An exposed phenylalanine on a β-strand sits at the centre of this site on the large ribosomal subunit protein uL18 from Treponema denticola, with a basic loop beside it. The binder is a 68-residue helical minibinder.

Target: MDKKRNDKDRKRFKRKMHIRKSIFGTAERPRMTVFRSNKRISVQVIDDVEGKTLAAVSTMEEALRSLKVNVESGAKVGEEIGKRLKEKNIDTVVFDRNGYLYHGVVKAVADGARKTGIKF

Starting design: MTKKEIIDKLIEMHENLMFDMYRRFRRLLAEADDILSPKERKKIMELFIKYVNKAMDTMDDIIDIIEQ

The predicted pose of the binder on its target:
Amino acid sequence: MDKKRNDKDRKRFKRKMHIRKSIFGTAERPRMTVFRSNKRISVQVIDDVEGKTLAAVSTMEEALRSLKVNVESGAKVGEEIGKRLKEKNIDTVVFDRNGYLYHGVVKAVADGARKTGIKF
Amino acid sequence: MTKKEIIDKLIEMHENLMFDMYRRFRRLLAEADDILSPKERKKIMELFIKYVNKAMDTMDDIIDIIEQ
């Protein structure tokens, strides 16, 4: 019941908002988005229906500030977001690459999360 | 309020605004699908990502000043 309703609501929402080629997250399969700058990596996992962030990791955080913007640090960020998702009983996400290349740091974040058991 | 508390609040504010702005921006571009070409949307998205990247580095610099 709830699964069918969520799927119907997702499709209706996408049509209403004209989101035809956009990745879209729900509470059951939220959208994992990554930004990386020259100095920092930030990840949020978002329920687009509610407009609500369910989990987040940023290398601006005190515990993670020593991490650099490289593949090794990206993997560690991915592992951390994976752990936080598991703590919230979320095991499946859809990955949003922001329309740009899936390699390097961005890929490392996804791979790190996958290592904790997160399914894409 | 401590320096740590100020930094934590700045990080929370920045991260929430940044990701919310991106979410709203994606919706706007999707609404403009019949108005903007795919090439225009790609260029606009590339520029938005550059804007976000600069904002992230700027906030990081602010935090570094406070930590000094």
């Amino acid at each position: 019941m709830d699964k069918k309703r969520n799927d119907k609501d997702r499709k209706r929402f996408k049509r209403k908002m004209h989101i035809r080629k956009s990745i879209f997250g729900t509470a059951e399969r939220p959208r994992m988005t990554v930004f990386r700058s020259n100095k920092r990596i930030s990840v949020q996992v978002i329920d687009d229906v509610e407009g609500k962030t369910l989990a987040a990791v940023s290398t601006m955080e005190e515990a993670l500030r020593s991490l650099k913007v490289n593949v090794e640090s990206g993997a560690k960020v991915g592992e951390e977001i994976g752990k936080r998702l598991k703590e919230k009983n979320i095991d499946t996400v859809v990955f949003d690459r922001n329309g740009y290349l899936y390699h390097g740091v961005v890929k490392a974040v996804a791979d790190g999360a996958r290592k904790t058991g997160i399914k894409f | 309020m401590t320096k740590k508390e100020i930094i934590d609040k700045l990080i929370e504010m920045h991260e929430n605004l940044m990701f919310d702005m991106y979410r709203r921006f994606r919706r706007l571009l999707a609404e403009a699908d019949d108005i903007l070409s795919p090439k225009e949307r790609k260029k606009i998205m590339e520029l938005f990502i550059k804007y976000v990247n600069k904002a992230m580095d700027t906030m990081d610099d602010i935090i570094d000043i406070i930590e000094q």

The structures and outcomes described here are all model predictions, and none has been checked by experiment.

Initially, binder Met18, Phe19 and Tyr22 from the first helix and Ile49, Val52 and Met56 from the second surround that phenylalanine, target Phe35. The second helix also runs along the target's Ser37–Arg40 loop. Each candidate makes one substitution in the binder and is compared with the working design, the best so far.

The first candidate is Arg23→Trp, replacing a first-helix arginine that only grazes target Arg31, Ile46, Asp48 and Gly51. It ranks worse. The tryptophan hydrogen-bonds to Asp48 and rests against Gly51, so the new contacts do not explain the loss, though giving up a positive charge near Asp48 may contribute.

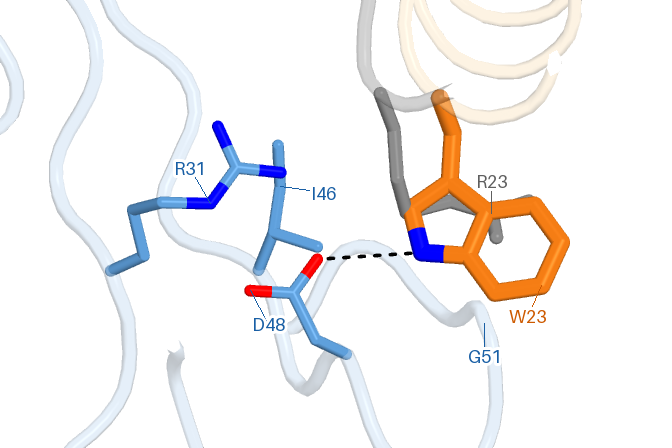
Arg23→Trp near target Arg31, Ile46, Asp48 and Gly51, with the old side chain gray, the new one orange and target residues blue. Only one of the repeated predictions is pictured each time, with dashes for its possible hydrogen bonds; the text goes by what most predictions agree on, which may be fewer bonds.

Asn53→Ser shortens a second-helix residue that lies against target Ser37. Predicted binding is stronger, and this becomes the working design. The serine keeps that contact and adds a hydrogen bond to the backbone of target Arg36, while binder Met56 now reaches target Arg36 and Ile41. A smaller polar side chain probably lets the helix settle closer to the loop.

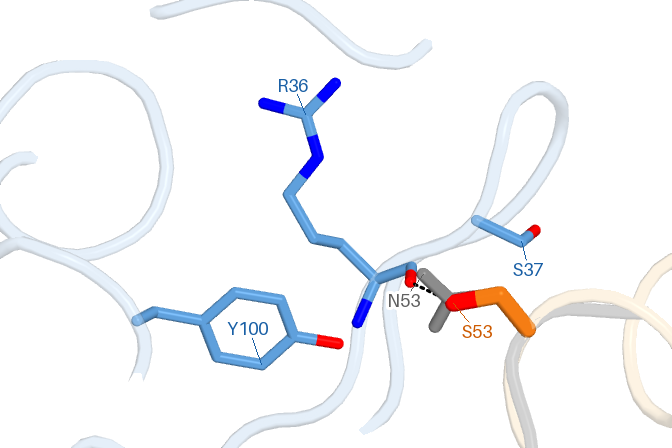
Asn53→Ser with target Arg36, Ser37 and Tyr100.

Glu15→Met changes a first-helix glutamate that hydrogen-bonds to target Ser42, makes a backbone hydrogen bond with Gln44 and touches Ser58. The candidate comes out far behind in the prediction. Methionine still touches these residues and keeps the backbone bond, but the bond to Ser42 is gone. Binder Met18 also loses target Phe35, and Phe19 loses Thr33 and Ser42, which suggests that the glutamate helps position its hydrophobic neighbours.

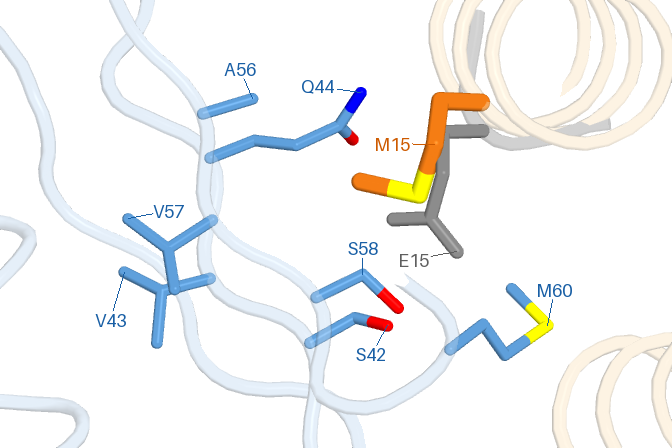
Glu15→Met with target Ser42, Gln44, Ser58 and nearby residues.

Glu15→Ser puts a short polar residue in place of the same Ser42-bonded glutamate. This too ranks far worse. Only the backbone bond to target Gln44 survives at this position, and binder His14 loses target Met60 while Phe19 loses Ser42 and Val43. Taken together, the two variants suggest that this spot needs both reach and a good hydrogen-bond acceptor.

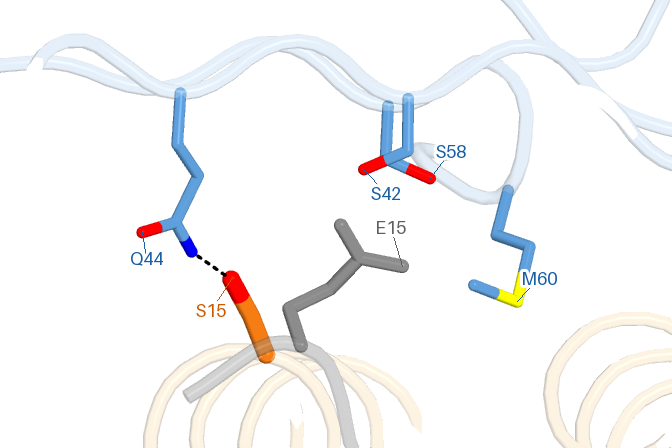
Glu15→Ser with target Ser42, Gln44, Ser58 and Met60.

Near the end of the second helix, Ile63→His replaces a side chain that leans on target Met60. The ranking is about the same, so isoleucine stays. Histidine hydrogen-bonds to target Arg65 instead, while binder Glu67 loses its salt bridge to that arginine. The gains and losses may simply cancel.

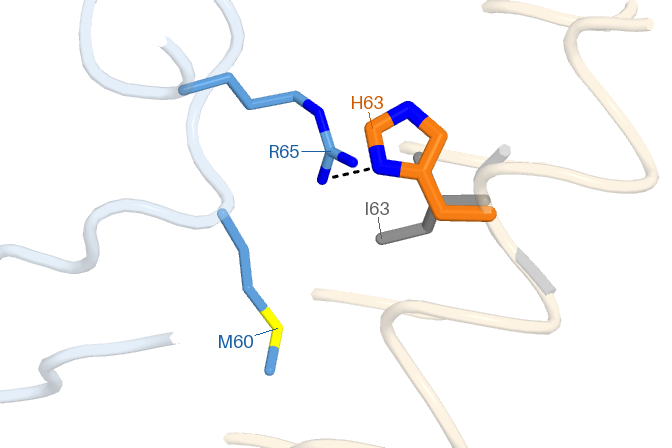
Ile63→His with target Met60 and Arg65.

Asp60→Ser removes a second-helix carboxylate that touches target Lys39 and forms a salt bridge with Arg40. The modelled interface improves, and the serine joins Ser53 in the working design. It hydrogen-bonds to Arg40, and binder Ile63 and Glu67 gain close contact with target Arg65. An exposed salt bridge is often worth little once desolvation is paid for, and the smaller residue may let this end of the helix fit more snugly.

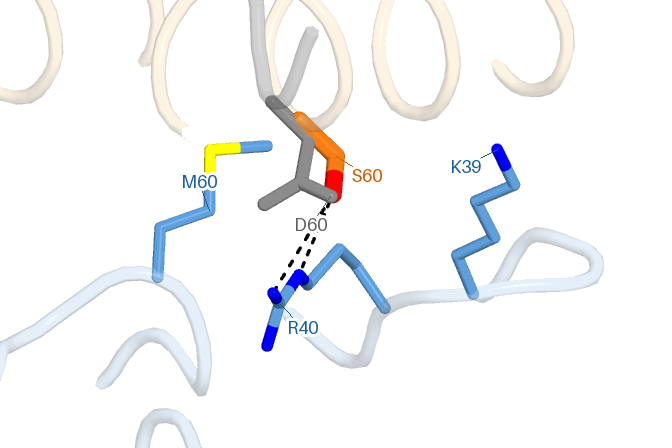
Asp60→Ser with target Lys39, Arg40 and Met60.

Met45→Ile puts a β-branched residue where the second helix just brushes target Asn98. The result is expected to be a weaker binder. Isoleucine contacts target Gly99, but elsewhere binder Phe19 loses target Thr33 and Phe35, and Glu15 loses Ser58. That rearrangement of the central contacts could outweigh the local gain.

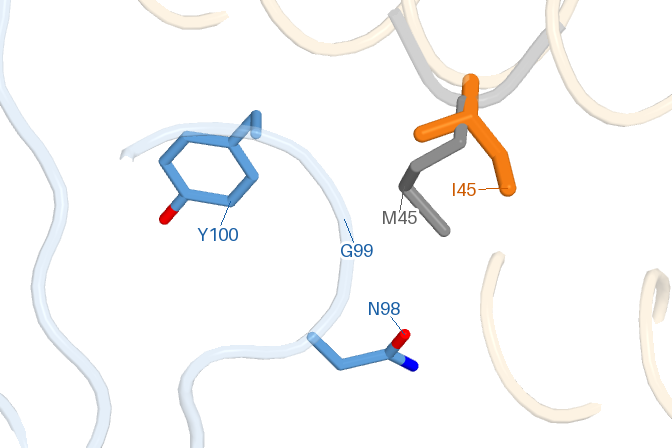
Met45→Ile with target Asn98, Gly99 and Tyr100.

Arg27→Lys keeps the charge at a first-helix position in only glancing contact with target Lys16. The prediction is essentially unchanged, and arginine is retained. The lysine finds no lasting partner, consistent with a position that contributes little.

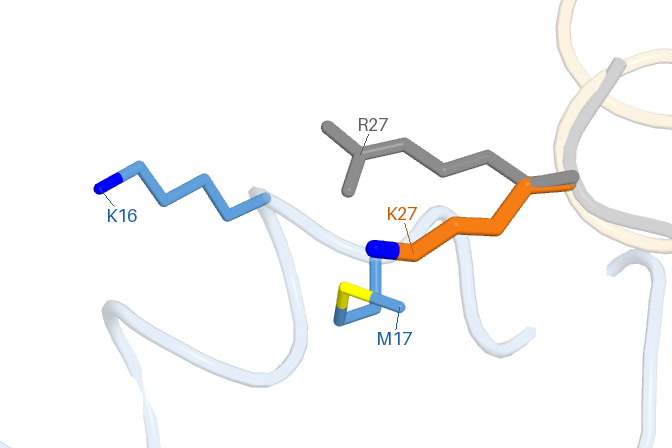
Arg27→Lys with target Lys16 and Met17.

Ile35→Val trims a residue at the end of the first helix that has no regular contact with the target. It comes out roughly level and is not adopted. Valine makes no contact either, and the binder apparently tolerates losing a methyl group here.

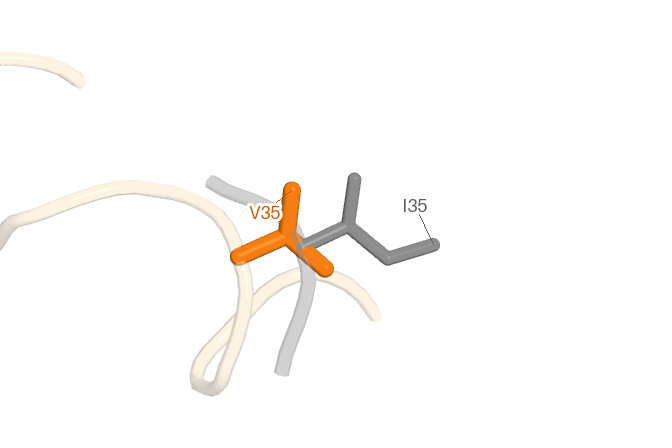
Ile35→Val, with no target residue close enough to be drawn.

Tyr22→Phe deletes the hydroxyl from a first-helix ring that lies against target Thr33, Phe35 and Asp96 and hydrogen-bonds to the aspartate. Predicted binding is weaker. The ring now touches Phe35 and Asn98 but cannot bond to Asp96, and binder Phe19 again slips off target Thr33 and Phe35. The hydroxyl probably anchors the ring at the polar edge of this hydrophobic patch.

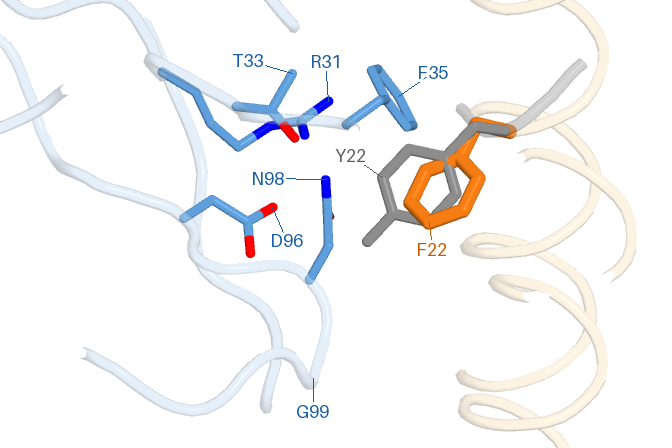
Tyr22→Phe with target Thr33, Phe35, Asp96, Asn98 and nearby residues.

Ala30→Ser adds a hydroxyl at a first-helix position that, in the working design, has no consistent partner on the target. It ranks about the same, so alanine remains. The serine finds no partner either, which likely explains the indifference.

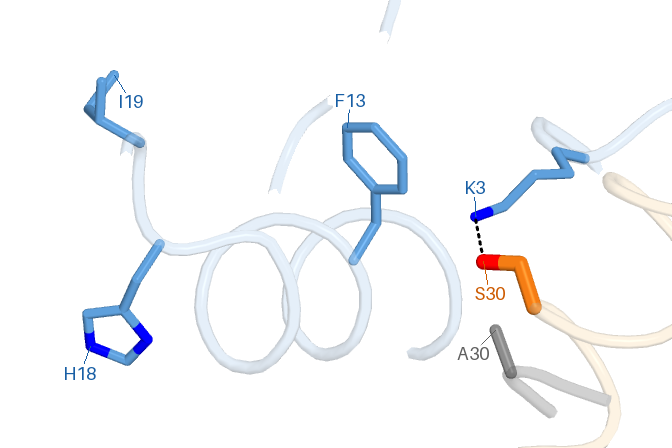
Ala30→Ser with target Lys3, Phe13, His18 and Ile19.

Lys42→Gln neutralizes a second-helix residue that does not regularly touch the target. The modelled interface deteriorates. Glutamine is also out of contact, so nothing local explains the result. Binder Phe19 and Glu15 lose the same partners as with Met45→Ile and Tyr22→Phe, so that rearrangement may be an alternative fit in the model, not specific to any one substitution.

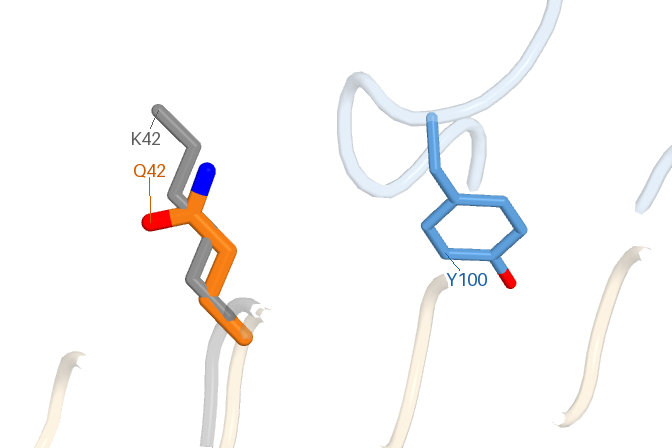
Lys42→Gln with target Tyr100.

Met56→Tyr brings an aromatic ring to a second-helix position nestled among target Phe35, Arg36, Ser37, Arg40 and Ile41. The candidate comes out behind in the prediction. Tyrosine keeps Phe35, touches target Met60 and hydrogen-bonds to Ser42, but gives up the other contacts, and binder Met18 loses Phe35. A flexible methionine seems to follow this surface better than a rigid ring can.

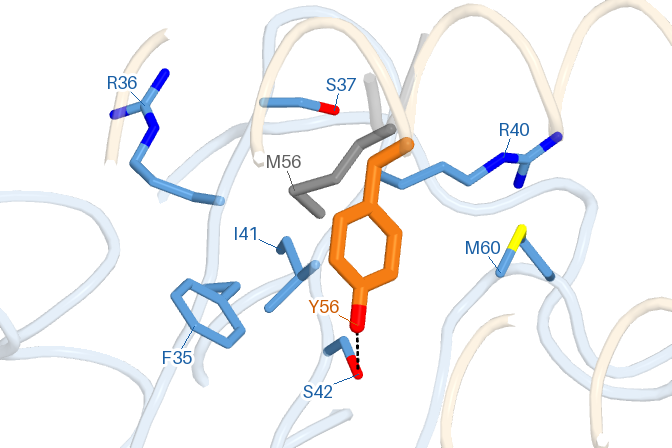
Met56→Tyr with target Phe35, Arg36, Ser37, Arg40, Ile41, Ser42 and Met60.

Asp57→Lys reverses the charge of a second-helix aspartate that hydrogen-bonds to target Ser37 and to the backbone of Asn38 and Lys39. Predicted binding is far weaker. The lysine merely skims Ser37, the binder shifts on the target, and binder Ile63 and Glu67 lose their close contact with target Arg65. A carboxylate is well suited to accepting bonds from the loop's backbone amides, whereas lysine cannot accept them and is probably repelled by target Lys39 and Arg40.

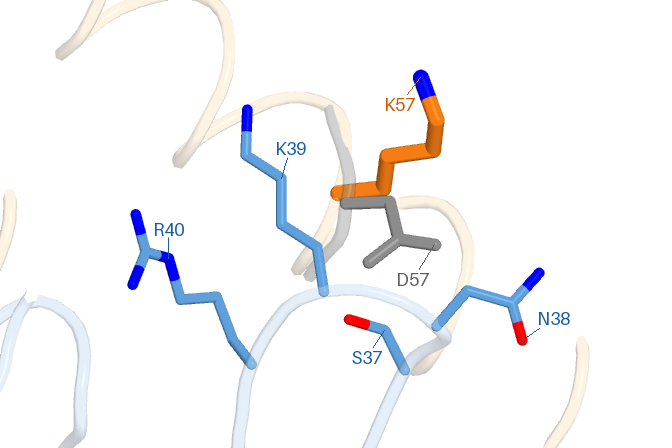
Asp57→Lys with target Ser37, Asn38, Lys39 and Arg40.

Glu46→Ala strips a charge from a second-helix position with no persistent target contact. The ranking hardly moves, and glutamate stays. Alanine is likewise clear of the target, so there was probably little to gain or lose.

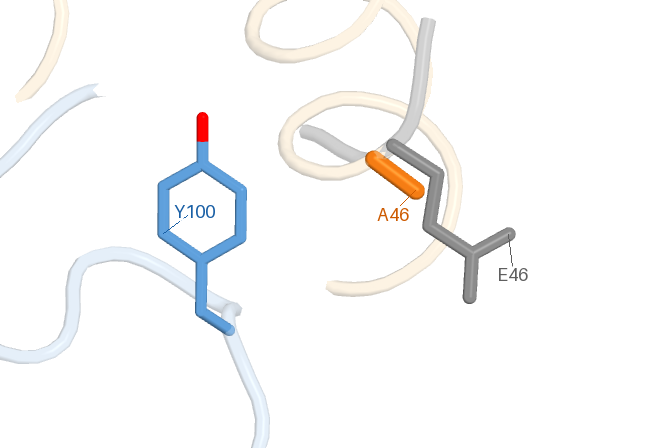
Glu46→Ala with target Tyr100.

Glu31→Lys flips the charge of a first-helix residue that has no stable partner on the target. The prediction is about even, and the substitution is not kept. The lysine reaches target His18, but this peripheral contact appears to add little.

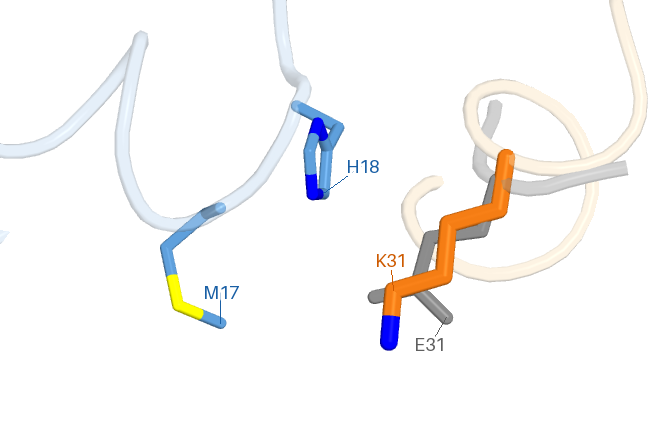
Glu31→Lys with target Met17 and His18.

The best design overall carries Asn53→Ser/Asp60→Ser. It ranks far better than the starting design, and its interface is predicted with confidence.

Final design: MTKKEIIDKLIEMHENLMFDMYRRFRRLLAEADDILSPKERKKIMELFIKYVSKAMDTMSDIIDIIEQ

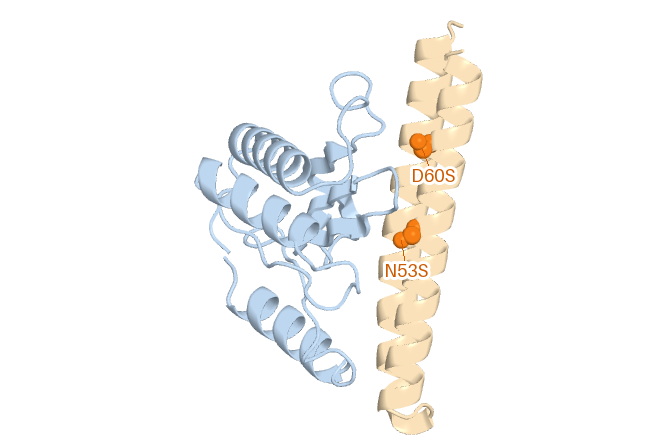
The final complex, with the target pale blue, the binder pale orange and the side chains that differ from the start as orange spheres.

For this target, the predictions favor a hydrophobic collar around its Phe35, supplied by binder Met18, Phe19, Tyr22, Ile49, Val52 and Met56. Of these, only positions 22 and 56 are varied here: the first prefers tyrosine, whose hydroxyl reaches target Asp96, and the second prefers flexible methionine to tyrosine. Binder Ile11, His14, Met59 and Ile63 cover a second patch around target Met60.

The largest predicted losses come from replacing binder Glu15, which bonds to target Ser42, and Asp57, which grips the Ser37–Lys39 stretch, so both are best kept as carboxylates. On either side of Asp57, the predictions favor small hydrogen-bonding serines, at position 53 for the target's Arg36 backbone and at 60 for its Arg40.

They argue against a positive charge at binder position 57, a bulky ring at 23 or 56, and trading an established hydrogen bond for nonpolar contact. The substitutions tried at binder positions 27, 30, 31, 35, 46 and 63 make little difference, but the losses at 42 and 45 show that a residue with little or no target contact is not automatically free to change.